The starting design is a 121-residue nanobody that finds no settled position when modeled against its target, the methanogenesis regulatory histidine kinase FilI from Methanothrix harundinacea. Every structure here is computed, and every verdict on binding is a prediction from a modeled interface, not a measurement.

The target, possibly a single domain of FilI: RDRLLSASAAASYSLLVNYDIDQIIIDVLQLLGEAVEADRAYIFENQTVDGEVLMSQRYEWTKGEVEPQINNPVLQSLPYHPDSSTFYEIISRGRPYVGLVKDLPESERAYLAPQGIVSILIVPIFVEDRLWGFIGFDDCHRERFWSNGEISVLQVAAGSIGGAFIR

The starting nanobody: DVQLVESGGGLVQPGGSLRLSCAASGFTFSRYAVGWFRQAPGKEREFIGAISGSGGSTYYAVSEKGRFTISRDNSKNTLYLQMNSLRPEDTAVYYCAASYYWTDSYDYDYWGQGTLVTVSS

Predicted structure:
Amino acid sequence: RDRLLSASAAASYSLLVNYDIDQIIIDVLQLLGEAVEADRAYIFENQTVDGEVLMSQRYEWTKGEVEPQINNPVLQSLPYHPDSSTFYEIISRGRPYVGLVKDLPESERAYLAPQGIVSILIVPIFVEDRLWGFIGFDDCHRERFWSNGEISVLQVAAGSIGGAFIR
Amino acid sequence: DVQLVESGGGLVQPGGSLRLSCAASGFTFSRYAVGWFRQAPGKEREFIGAISGSGGSTYYAVSEKGRFTISRDNSKNTLYLQMNSLRPEDTAVYYCAASYYWTDSYDYDYWGQGTLVTVSS
């Protein structure tokens, strides 16, 4: 908990004082991912094409031998499928998405299980009242529950990341 | 039509035990994660713990370690909280809550009205 608060403060400061956004975001993902003891930390960015919102993975940090997903073409221009999945409805309203992959609907398991994810935490990133994307954390080994304290700190960090993307 | 109704609260002496129940109706209980919260007078609502829709995974707040046990019976649409070794600081209104996804402790979709537990000599 103290590790996560310290990591969030350091991440927010780095985002404020540095302008090389790509490298700083990767460093922030490592800092936060290590503090919450995740196996992956990543950022997806939304884009609108012909009125449809699509998500694409832009940044990733992985712990040790965990399989990276940054080069997985399935995670580029991926639709949210709002008619068959409630994921978009949850995060577009500003709520974190927290789940055990085995307990999720099939539509969501289809994208998460092949990545080896056991437990997932997603925190939305808003820029100017729009869902810009999200930051995500995976546990690929345990049916981990993400505490409200961890989630609250990461929501603040997501706000700092959104602020950096405005600049 | 969604209802969550807690029962089993009451007055208990320190060191005693209580079992709270939460009866659910109006939704598919087994698809929802369910949890227990409490609110002491003048304090913020506090997360106690949660159990996944299937019942395969549980999580407890660190402060409740070892004294409370959450379980569910999906055939009876009922969530339980077994509380042992009760202390006066456990005096609170206890709420059950449900979420369609395995979410954090404050964004649950449905809430019960609560049952009062008083721990006093």

Numbering runs sequentially along each chain, not by an antibody scheme. Each mutant is built from the current lead, the best design so far.

## Mutant 1: Larger side chains and a histidine

Ser52Lys and Ser54Tyr in the binder's CDR2 loop come with Tyr101His and Asp107Trp in CDR3. None of the old residues has a dependable partner. The variant is predicted to bring no gain and no loss. It is just as hard to place, so the starting design remains the current lead.

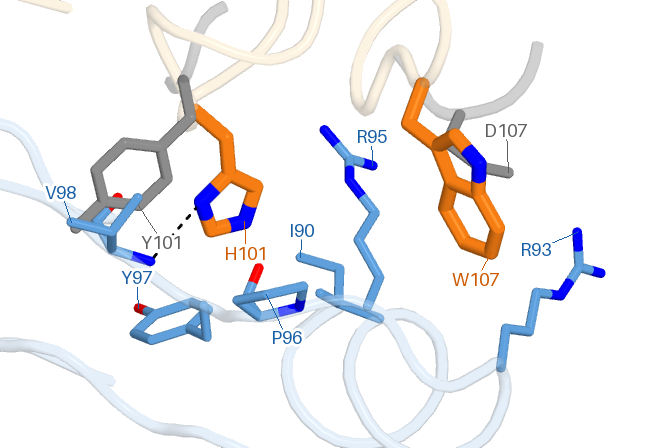
Tyr101His and Asp107Trp near target Ile90, Pro96 and Val98, with the old binder laid onto the new pose, old side chains gray, new ones orange and target residues blue. In every panel, a dashed line is a polar contact in that particular model; a bond that most other predictions lack is treated as absent in the text.

## Mutant 2: Two hydrophobic swaps

Gly53Trp and Thr103Ile alter two more binder positions with no defined contacts. Computed against the current lead, the outcome is flat for binding. The added hydrophobic bulk still yields no reliable pose.

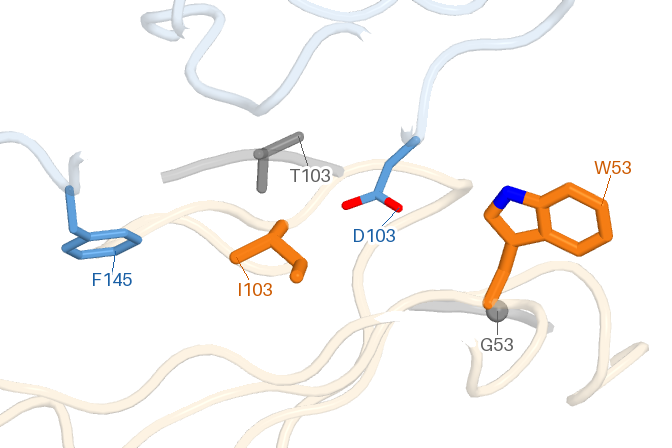
Thr103Ile and Gly53Trp with target Asp103 and Phe145, the old binder overlaid on the new pose.

## Mutant 3: Position 53 and three CDR3 residues

Gly53Thr, Tyr100Arg, Tyr101Leu and Ser105Tyr go into the same unplaced nanobody. This binder is predicted to bind far more strongly, and it becomes the current lead.

A definite interface appears. Binder Tyr105 lies against target Pro96, Asn148, Ile151 and Gln155, hydrogen bonding to the last. Binder Leu101 meets target Ile90 and Val98, Thr53 hydrogen bonds to target Asp103, and Arg100 grazes target Thr86. Tyrosine can cover a patch that serine is too small to span, which may matter here, but the four swaps share the credit.

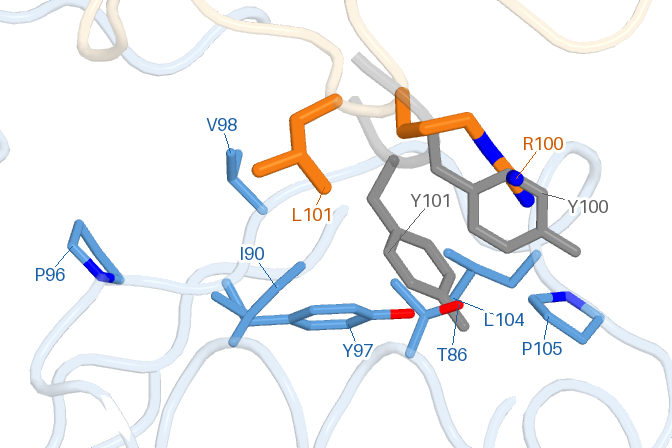
Tyr101Leu and Tyr100Arg with target residues including Thr86, Ile90 and Val98.

## Mutant 4: Three swaps along CDR3

Next come Ser99Thr, Leu101Tyr and Tyr108Phe. Of the old residues, only Leu101 steadily touches the target, at Ile90 and Val98. Together the swaps sharply reduce predicted affinity. The pose becomes uncertain again, leaving no contacts to show which swap is responsible.

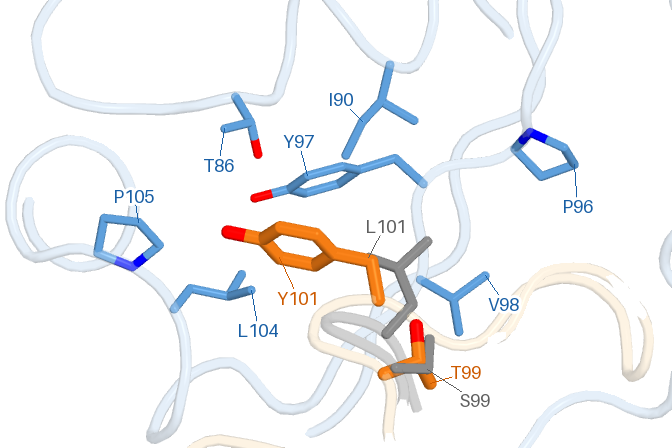
Leu101Tyr and Ser99Thr with the target surface around Ile90, Tyr97 and Val98.

## Mutant 5: Tyr101 in different company

Leu101Tyr now comes with Val34Met, Gly56Ser and Val62Asp. Beforehand, Leu101 rests on target Ile90 and Val98, Gly56 skims target Lys102 and Glu143, and neither binder valine has a steady partner. This variant is a keeper, predicted to bind better, and all four swaps carry forward.

Ser56 adds a hydrogen bond to target Glu143, a possible source of the gain. Tyr101 only brushes leucine's former partners, while Met34 and Asp62 make no lasting contact. Since tyrosine is tolerated at 101 here, suspicion for mutant 4 shifts toward Ser99Thr or Tyr108Phe.

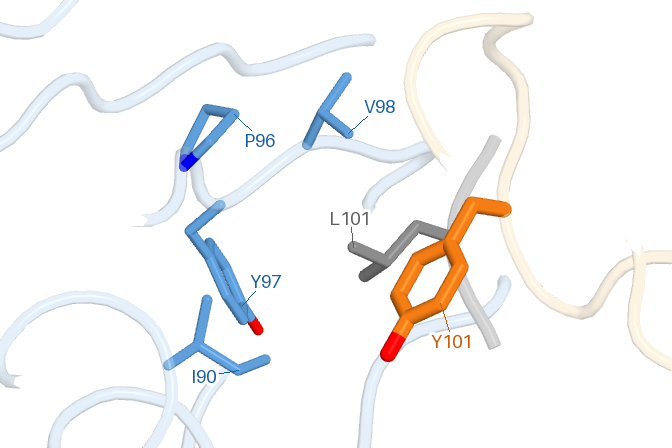
Leu101Tyr beside target Ile90, Pro96, Tyr97 and Val98.

## Mutant 6: Isoleucine at 106

Tyr106Ile replaces a residue that leans on target Arg95 and Pro96 and hydrogen bonds to the Pro96 backbone. The computed outcome is about flat for binding, so the current lead stays.

Isoleucine touches that patch only lightly. Elsewhere, binder Ser52 gains a hydrogen bond to target Glu143, and binder Asp62 a salt bridge to target Arg1. These may offset the local loss.

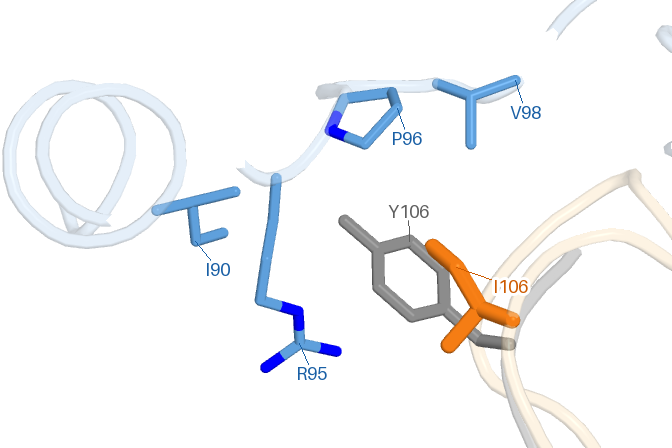
Tyr106Ile with target Ile90, Arg95, Pro96 and Val98.

## Mutant 7: A glycine and a longer acid

Ser56Gly removes the serine bonded to target Glu143, and Asp107Glu lengthens a side chain with no steady partner. This binder is expected to bind slightly more strongly, and it takes over as the current lead.

Gly56 just grazes target Glu143 and Glu107 stays unengaged, so the contacts do not explain the gain. The Ser56 hydrogen bond now looks dispensable.

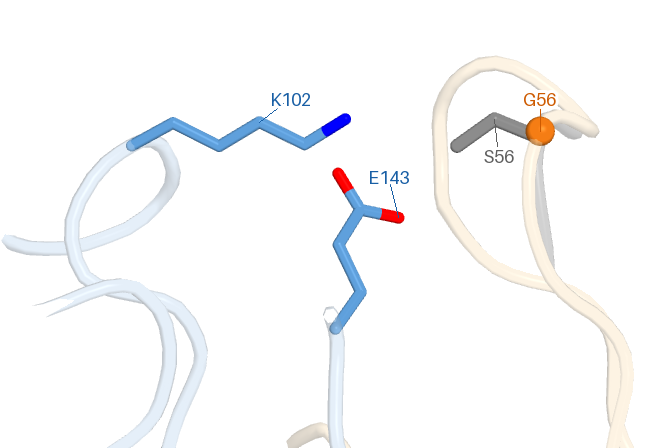
Ser56Gly near target Lys102 and Glu143.

## Mutant 8: Isoleucine at 103

Thr103Ile changes a binder residue that sits against target Val98 and hydrogen bonds to the backbone of target Trp146. The swap greatly reduces predicted affinity, and the nanobody loses its defined pose.

This time the cause is isolated. Both residues branch at the beta carbon, but isoleucine is larger and lacks a hydroxyl. The site probably needs a compact, polar side chain close to the target backbone.

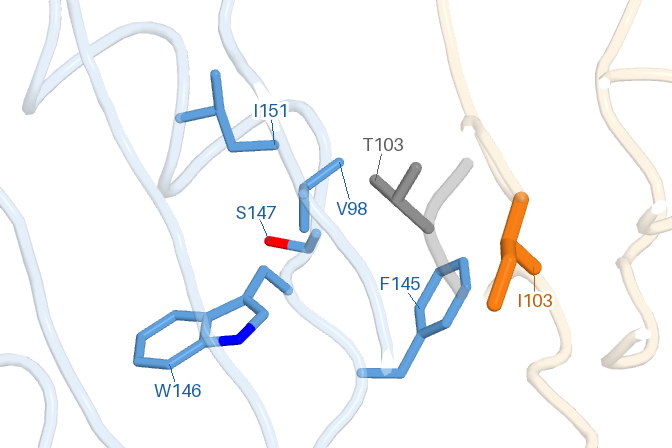
Thr103Ile among target Val98, Phe145, Trp146, Ser147 and Ile151.

## Mutant 9: Rings at 33 and 100

Ala33His in CDR1 and Arg100Tyr replace residues with no steady target contact in the current lead. The prediction is no real gain or loss, and neither is kept.

His33 hydrogen bonds to target Asp103, and Tyr100 to that residue's backbone. However, binder Thr53 and Ser54 lose their bonds to target Asp103 and Lys102, respectively. The binder seems to trade one polar grip for another.

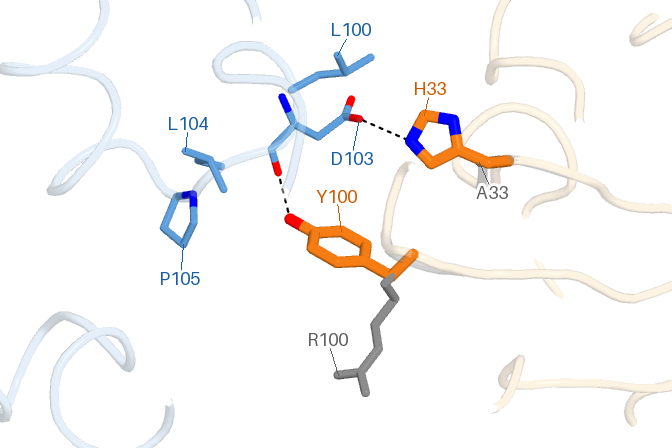
Arg100Tyr and Ala33His with target Leu100, Asp103, Leu104 and Pro105.

## Mutant 10: Two arginines

Arg31Asp and Arg100Lys replace two binder arginines that hold nothing on the target. Computed binding is essentially level, and the current lead stands. Neither new residue engages the target, which may be why even a charge reversal goes unnoticed.

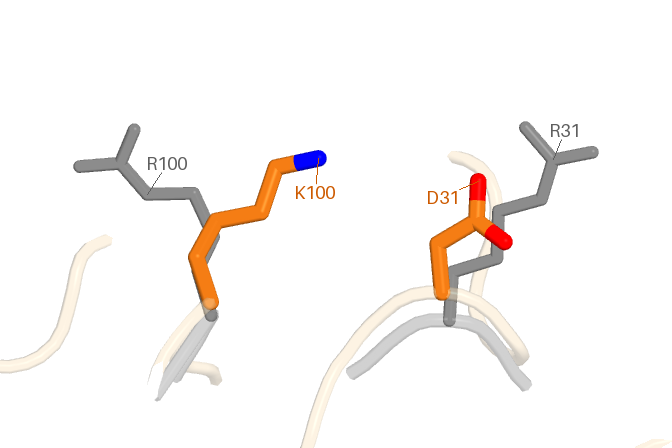
Arg31Asp and Arg100Lys, with no target residue near enough to draw.

## Mutant 11: Earlier residues recombined

Ala33His, Asp62Val and Arg100Lys all change positions without steady contacts. This binder is predicted to bind more strongly and becomes the current lead.

His33 bonds to target Asp103, which Lys100 also brushes, and Val62 settles against target Arg1. Binder Tyr106 gains a bond to the backbone of target Val98. The Thr53 and Ser54 bonds vanish again, and Tyr105 stops packing against target Gln155. His33 and Lys100 each appeared in a neutral mutant, so Val62 or the combination may be what helps.

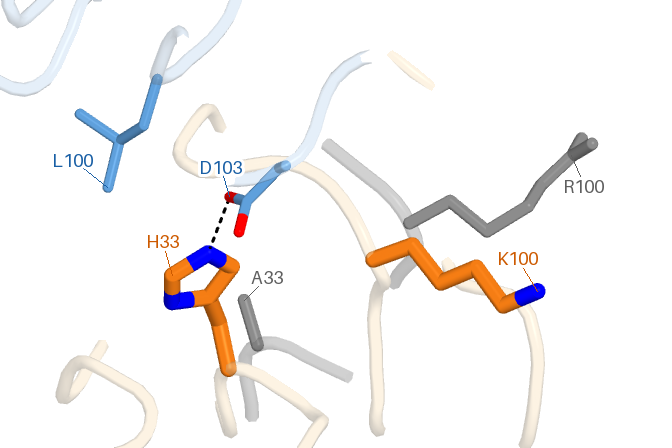
Ala33His and Arg100Lys beside target Leu100 and Asp103.

## Mutant 12: Positions 62 and 99

Val62Asp replaces the valine resting on target Arg1, while Ser99Val changes a residue with no steady partner. The swaps greatly reduce modeled affinity.

Asp62 does not hold target Arg1, and Tyr106 loses its bond to target Val98, although Tyr105 regains its packing on target Gln155. Both mutants with a beta-branched residue at 99 fare very badly, suggesting that serine helps CDR3 keep its shape, though neither isolates that swap.

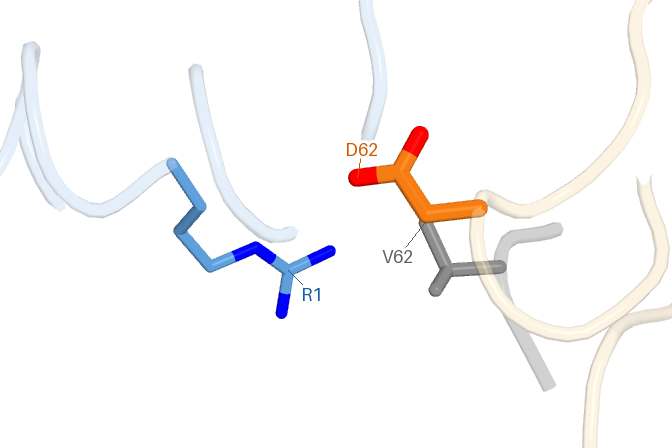
Val62Asp with target Arg1.

## Mutant 13: Valine and aspartate in CDR2

Ala50Val and Thr53Asp replace residues that lightly touch target Phe145 and Lys102, respectively. This variant is one to drop, with weaker predicted binding.

Val50 presses on target Phe145. Asp53 forms a salt bridge with target Lys102 but also sits near the negatively charged target Asp103. Repulsion at 53 or crowding at 50 could outweigh the new contacts.

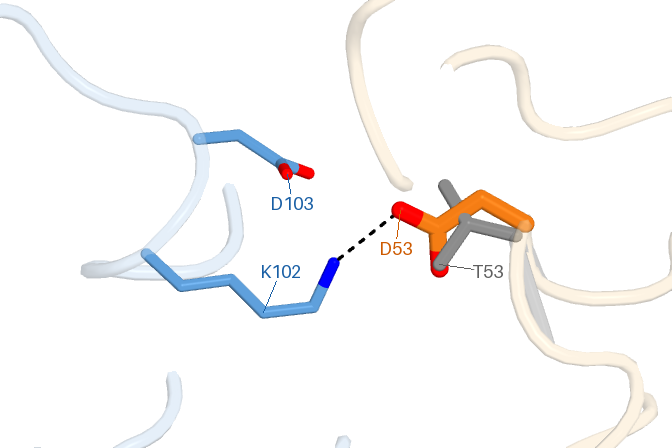
Thr53Asp next to target Lys102 and Asp103.

## Mutant 14: Three charged residues

Thr53Asp is now paired with Ser54Arg and Val62Asp. In the current lead, Thr53 skims target Lys102, Ser54 has no regular partner and Val62 lies on target Arg1. The computed outcome is roughly flat for binding, and the swaps are not kept.

Asp53 meets the same attraction and repulsion, Arg54 finds no steady contact, and Asp62 grazes target Arg1. Unless Arg54 compensates indirectly, this points toward Val50 as the problem in mutant 13 and Val99 in mutant 12.

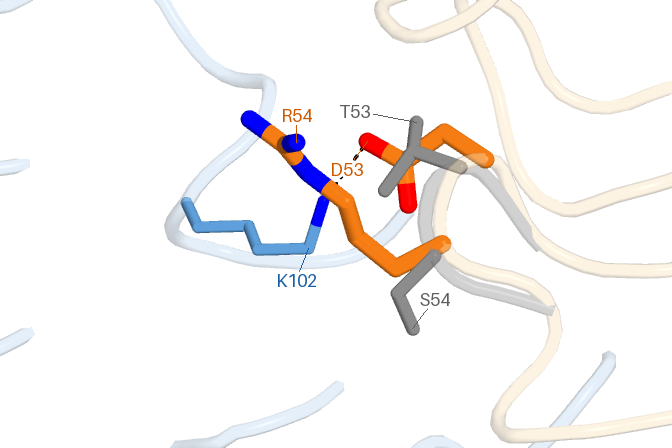
Thr53Asp and Ser54Arg with target Lys102.

## What FilI wants from a binder

The best design is mutant 11, which has a confidently modeled interface and is predicted to bind far better than the start. Its net swaps are Ala33His, Val34Met, Gly53Thr, Tyr100Lys, Ser105Tyr and Asp107Glu.

Its sequence: DVQLVESGGGLVQPGGSLRLSCAASGFTFSRYHMGWFRQAPGKEREFIGAISTSGGSTYYAVSEKGRFTISRDNSKNTLYLQMNSLRPEDTAVYYCAASKYWTDYYEYDYWGQGTLVTVSS

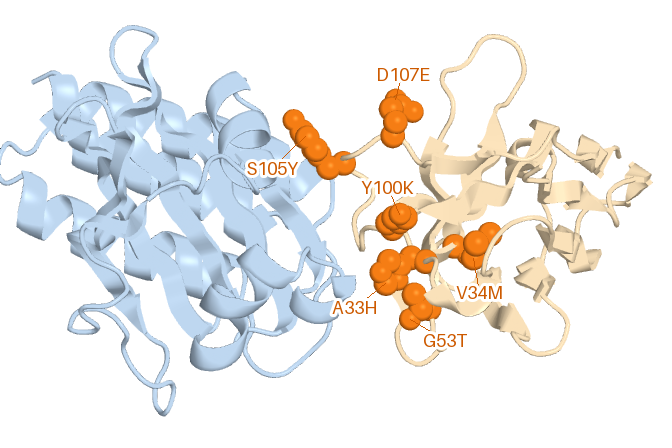
The final complex, with the target pale blue, the binder pale orange and side chains that differ from the start as orange spheres.

The predictions favor an interface carried by binder residues 102 to 106, combining side-chain packing with hydrogen bonds to the target backbone. Aromatic Trp102 covers target Leu100 and Phe145 and bonds to the backbone of Glu143. Small, polar Thr103, the best-supported requirement, bonds to target Trp146, and Asp104 to target Asn148. Tyr105 spans target Pro96, Asn148 and Ile151 while bonding to Gln155. Tyr106 bonds to the target backbone at Pro96 and Val98, though isoleucine is tolerated there in an earlier lead.

Around this core, binder Phe47 and Tyr59 add aromatic packing on target Phe145. Polar His33 and Ser57 pair with target Asp103 and Glu143, and Val62 meets target Arg1.

The predictions argue against isoleucine at binder position 103 and, less certainly, against branched side chains at 99 or valine at 50. An acid at 53 shows no benefit, perhaps because its lysine partner has an acidic neighbor. Extra polar contacts around the core can come at the cost of others, so the predictions favor preserving the CDR3 fit first.